# Designing a nanobody against a tetratricopeptide repeat protein

A helical leucine flanked by acidic side chains marks the binding site on this target, a tetratricopeptide repeat protein from Bacillales.

Target sequence: MSVDQNLLGKVLEKEGKIDEAILLYEENVEKGFDGSFPYDRLSIIYRKQGKFADEIRILEKAISVFEKVNKQRPDRDPKLHQYKKRLEKAKKLME

Starting nanobody: QVQLVETGGGLVQAGGSLRLSCVASGGLSDFQLTGWFRQAPGKERDFVAGIFSSGGSTYYQDSVKGRFTISRDNAKNTVYLQMNSLKPEDTAVYYCKAGRLVRVDPVTVYAVWGRGTLVTVSS

That leucine is the target's L23. Numbering runs sequentially along each chain, rather than by an antibody scheme. All structures and binding effects here come from computer modelling, not experiment. Each step mutates the reference, the best design so far. Mutated residues belong to the nanobody, and the residues they touch to the target.

1. L33 in CDR1 packs against L23 and L24, while V107 in CDR3 meets Y46 and D54. What happens with L33V and V107A? Predicted binding is far weaker, with no reliable pose. Both side chains shrink, probably leaving gaps against the target.

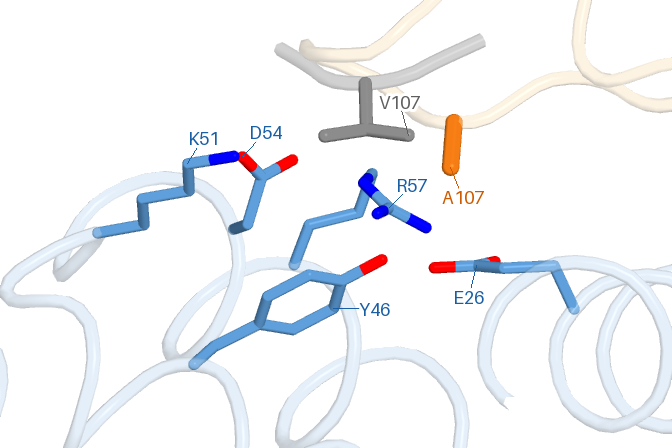
V107A near the target's E26, Y46 and D54, with the old side chain gray, the new one orange and target residues blue. Dashes in these pictures mark polar contacts in a single prediction; only those that persist from model to model count as bonds in the text.

2. G55 in CDR2 has no steady partner, and D105 in CDR3 lies near D54. How do G55D and D105G fare? They are predicted to improve binding and become part of the reference. D55 forms a salt bridge with K17, and G105 makes no lasting contact. Y59 also gains a hydrogen bond to K17, and V107 and V109 reach E26 and E27, respectively. The new charge pair, the removal of repulsion between aspartates, or both may be responsible.

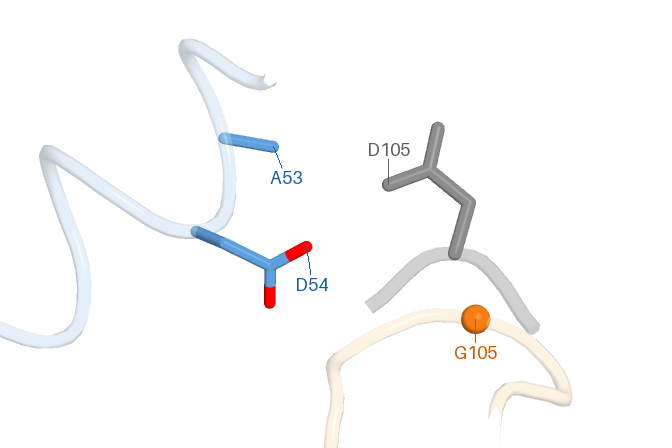
D105G beside the target's A53 and D54.

3. In CDR3, R103 forms a salt bridge with D19, though near the positive K51, and T108 has no steady contact. What do R103P and T108V do? The pair is predicted to weaken binding. Neither new residue engages the target, and V109 leaves E27, although framework D46 gains M1. Losing the salt bridge is a plausible cause.

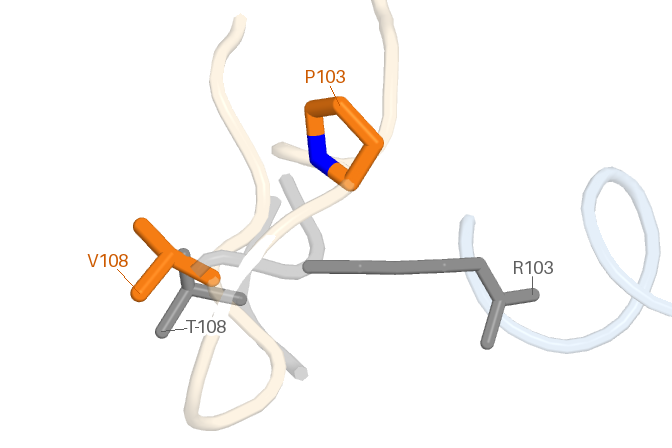
R103P and T108V, with the old binder overlaid on the new pose and no target residue close enough to draw.

4. D55 pairs with K17, while R100 in CDR3 only grazes L23. What follows from D55S and R100P? They are predicted to be highly damaging, and no dependable pose emerges. Serine gives up the charge pair, and proline may distort the loop.

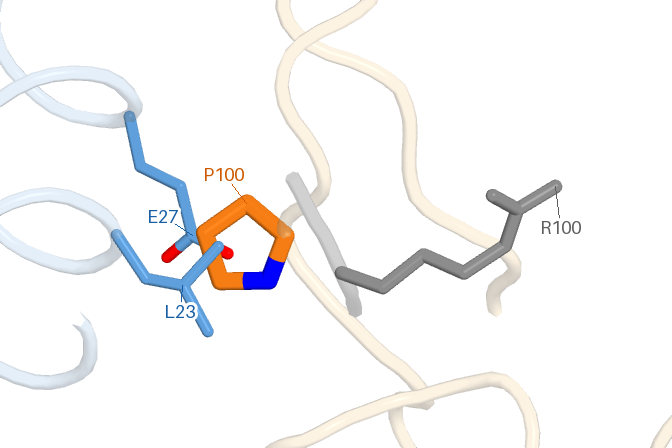
R100P overlaid on the reference pose, near the target's L23 and E27.

5. L33 touches L23, and Y59 in CDR2 covers L8 and L12 while hydrogen bonding to E15 and K17. In CDR3, K97 pairs with E27 and R103 with D19. What about L33Q, Y59L, K97R and R103K? Predicted binding is weaker. The pose shifts, and none of the four keeps a steady contact. Preserving the positive charges does not preserve the salt bridges here, though the other two mutations could be the cause.

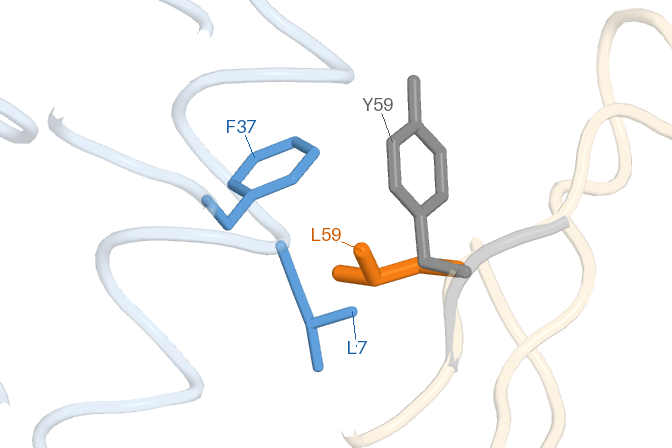
Y59L near the target's L7 and F37, with the old binder overlaid on the new pose.

6. V107 rests against E26, Y46 and D54, with backbone hydrogen bonds to D54 and R57. V109, also in CDR3, touches L23, E26 and E27. How does the design respond to V107N and V109K? They are predicted to impair binding severely, leaving the pose uncertain. Despite the nearby acids, this surface may suit compact nonpolar groups better than polar ones.

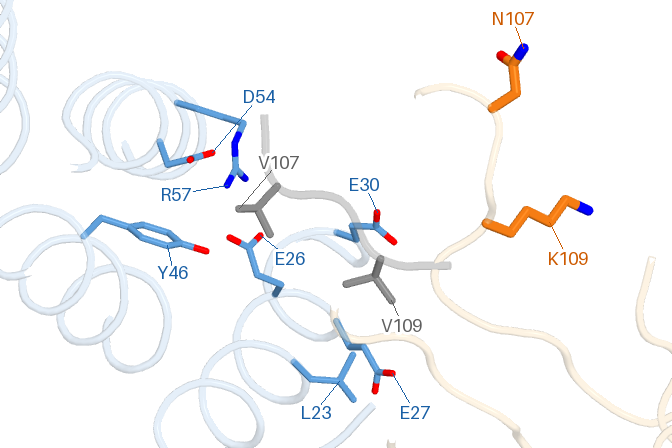
V107N and V109K overlaid on the reference pose, near the target's L23, E26, Y46 and D54.

7. F52 in CDR2 lies against L12 and E20, and R103 pairs with D19. What is the effect of F52A and R103W? Predicted binding is much weaker, and the model cannot place the nanobody reliably. Removing an aromatic contact and a salt bridge together probably costs too much.

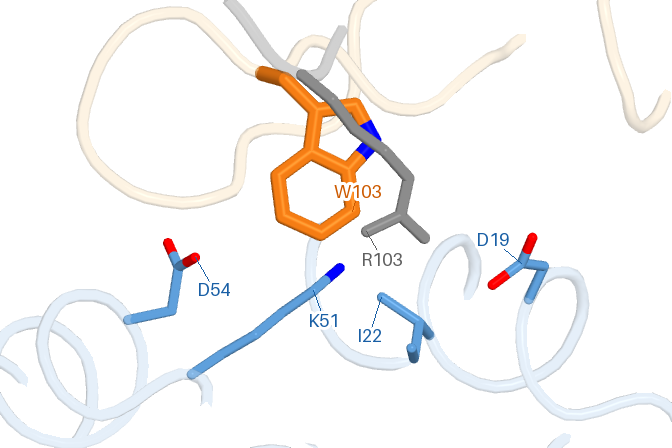
R103W overlaid on the reference pose, near the target's D19, I22 and K51.

8. L33 contacts L23, and L101 in CDR3 contacts both I22 and L23. Where do L33T and L101Q lead? They are predicted to be strongly deleterious, with no convincing pose. Polar replacements likely make a poor cover for this hydrophobic patch.

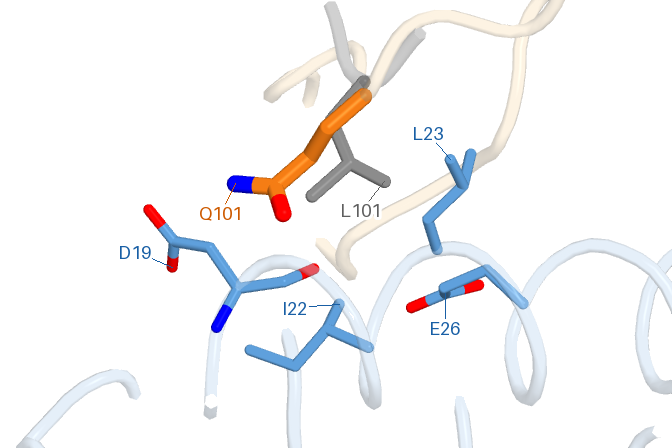
L101Q overlaid on the reference pose, near the target's I22 and L23.

9. S57 in CDR2 hydrogen bonds to K17, and P106 in CDR3 brushes D54 and R57. What comes of S57E and P106E? The mutations are predicted to impair binding. The nanobody docks differently, with E57 forming a salt bridge to K14 and E106 lacking a partner. One new charge pair apparently cannot make up for the original arrangement.

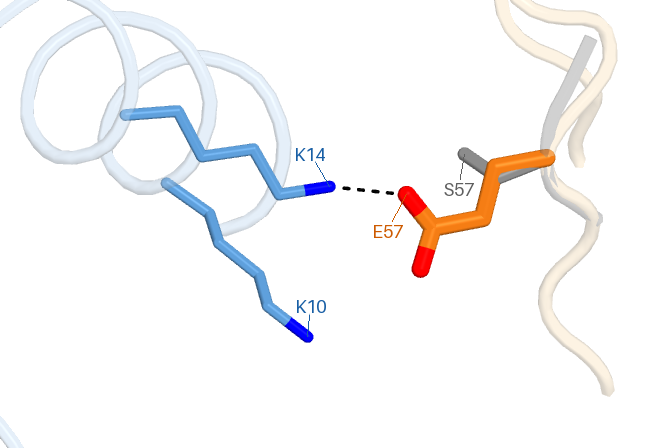
S57E near the target's K10 and K14, with the old binder overlaid on the new pose.

10. F52 touches L12 and E20, and R100 skims L23. How do F52W and R100Y compare? Predicted binding is weaker. W52 trades L12 for L23 while keeping E20, and Y100 remains peripheral. R103 gains hydrogen bonds to Q49 and K51, and V107 reaches K51, but V107 loses E26 and V109 loses E27. The larger ring at 52 may nudge the interface out of register.

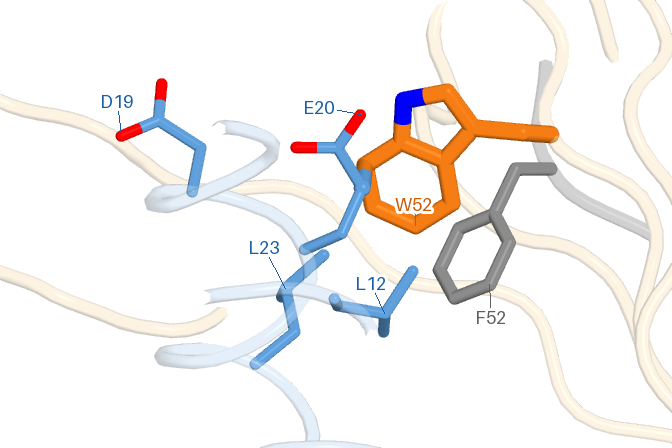
F52W among the target's L12, D19, E20 and L23.

11. Y59 spans L8, L12, E15 and K17, while K97 pairs with E27. What do Y59V and K97V bring? They are predicted to weaken binding greatly, and no trustworthy pose remains. Valine offers neither tyrosine's reach and hydroxyl nor lysine's charge, so either loss could matter.

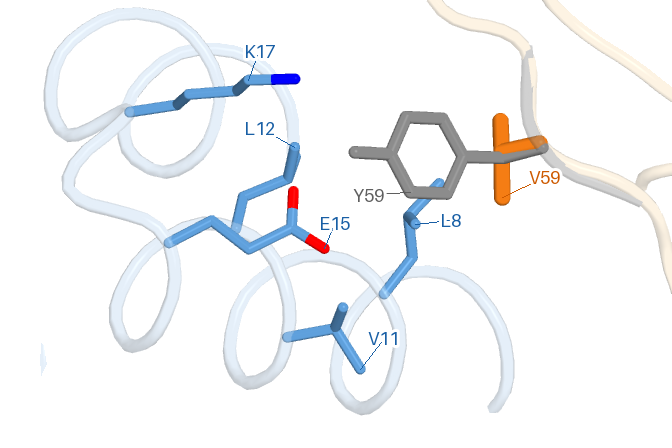
Y59V overlaid on the reference pose, near the target's L8, L12, E15 and K17.

12. F52 sits against L12 and E20, with R100 at the edge of L23. What results from F52H and R100V? This pair is predicted to be very damaging, leaving the pose unresolved. The smaller, more polar histidine ring may suit L12 poorly, though valine's share is unknown.

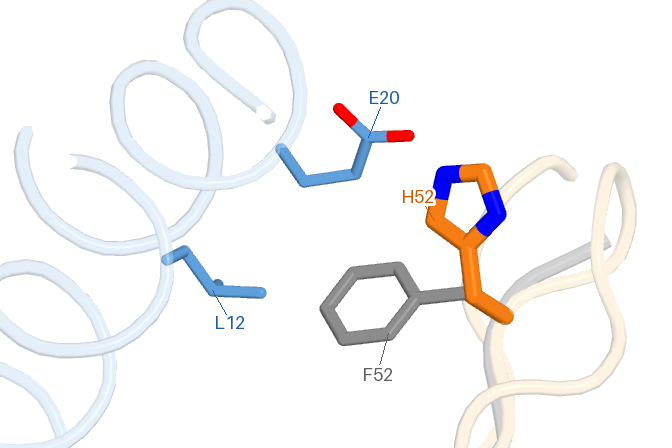
F52H overlaid on the reference pose, near the target's L12 and E20.

13. Q32 in CDR1 lightly touches D19 and L23, and G99 in CDR3 scarcely reaches L23. What happens with Q32L and G99Q? They are predicted to strengthen binding, so the reference takes both. L32 packs against D19 and E20, while Q99 lies on L23 and hydrogen bonds to E27. Filling these spaces seems to outweigh the contacts lost by V109 (with E27) and framework F37 and F47 (with Q5 and L8).

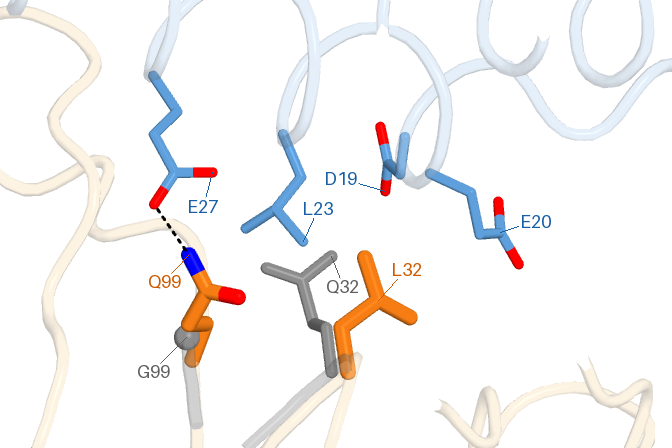
Q32L and G99Q beside the target's D19, E20, L23 and E27.

14. L33 touches L23, Y59 now rests on L8, L101 covers D19, I22 and L23, and P106 grazes D54 and R57. How do L33M, Y59F, L101F and P106K perform? Predicted binding is far weaker, without a credible pose. The first three stay nonpolar, so shape may matter around L23, but replacing proline could also unsettle CDR3.

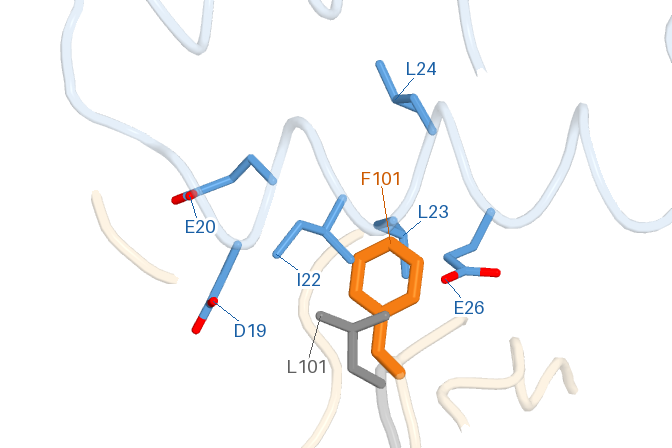
L101F overlaid on the reference pose, near the target's D19, I22 and L23.

15. F52 contacts L12 and E20. In CDR3, R100 skims L23, V104 has no steady partner, and P106 brushes D54 and R57. What about F52L, R100K, V104G and P106G? Together they are predicted to be deleterious. L52 keeps E20 but exchanges L12 for K17, the other three touch little or nothing, and L32 loses E20. Poorer coverage of L12 or a looser CDR3 could explain it.

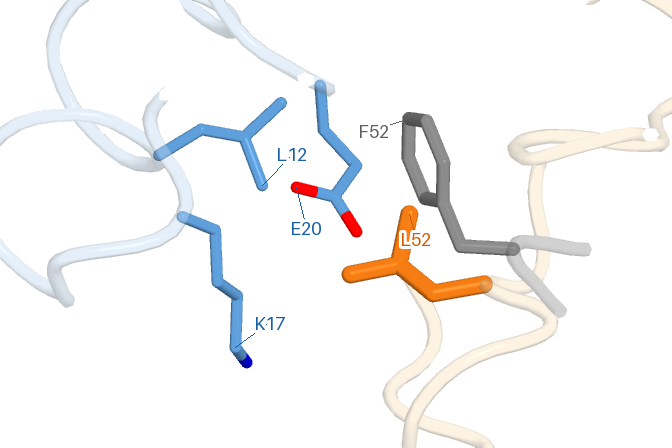
F52L near the target's L12, K17 and E20.

16. L32 lies against D19 and E20, and R103 pairs with D19. What follows from L32K and R103H? They are predicted to impair binding sharply, and the pose becomes unreliable. Mostly neutral histidine is a poor substitute in a salt bridge, and lysine at 32 apparently does not compensate, despite the neighboring acids.

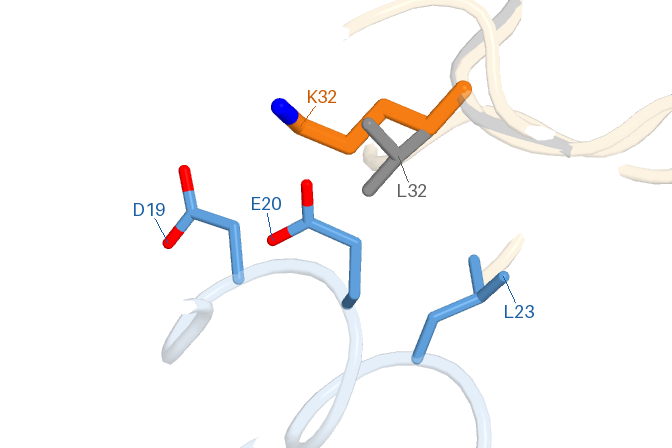
L32K overlaid on the reference pose, near the target's D19, E20 and L23.

17. L32 contacts D19 and E20, R100 grazes L23, and V104 and T108 have no steady partners. How do L32I, R100K, V104G and T108R fare? They are predicted to be advantageous and are carried forward. I32 packs against E20 and L23, K100 stays marginal, and G104 and R108 make no lasting contact. Better coverage of L23 may help, but no mutation is isolated. R100K and V104G also appear in step 15, so their effect there may be masked by F52L or P106G.

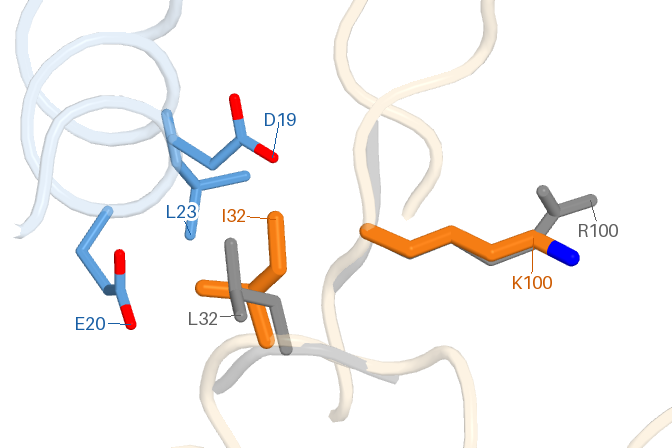
L32I and R100K near the target's D19, E20 and L23.

Step 17 gives the best design overall, with a confidently modelled interface and predicted binding far stronger than at the start. It carries Q32I, G55D, G99Q, R100K, V104G, D105G and T108R.

Final nanobody: QVQLVETGGGLVQAGGSLRLSCVASGGLSDFILTGWFRQAPGKERDFVAGIFSSDGSTYYQDSVKGRFTISRDNAKNTVYLQMNSLKPEDTAVYYCKAQKLVRGGPVRVYAVWGRGTLVTVSS

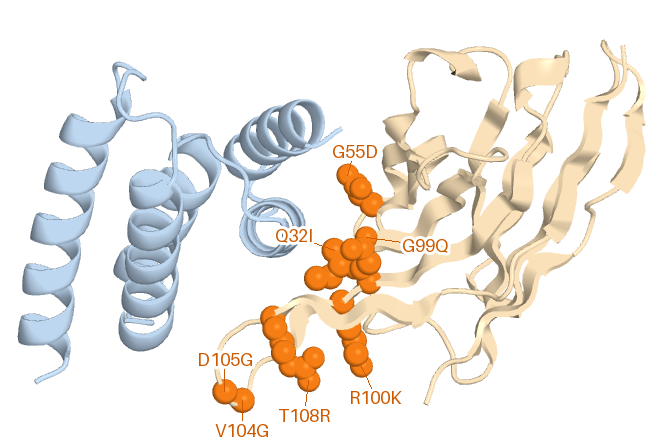
The final complex, with the target pale blue, the nanobody pale orange and side chains that differ from the start as orange spheres.

What does this target want from a binder? The predictions favor surrounding its L23 with aliphatic side chains at nanobody positions 32, 33, 101 and 109, plus a glutamine at 99 that also bonds to E27. They favor F52 over the target's L8 and L12, Y59 against L8, and V107 against Y46, with its backbone bonded to D54 and R57. Around this core, complementary charges pair nanobody D55 with K17, K97 with E27 and R103 with D19.

The predictions argue against an acid beside the target's D54, polar replacements in the nonpolar core, and lost salt bridges. Every variant that alters nanobody L33, F52, Y59 or R103 has weaker predicted binding, although each carries other mutations too. The gains come in steps that change loosely engaged or repelled positions, or make a small aliphatic swap, while leaving those anchors in place.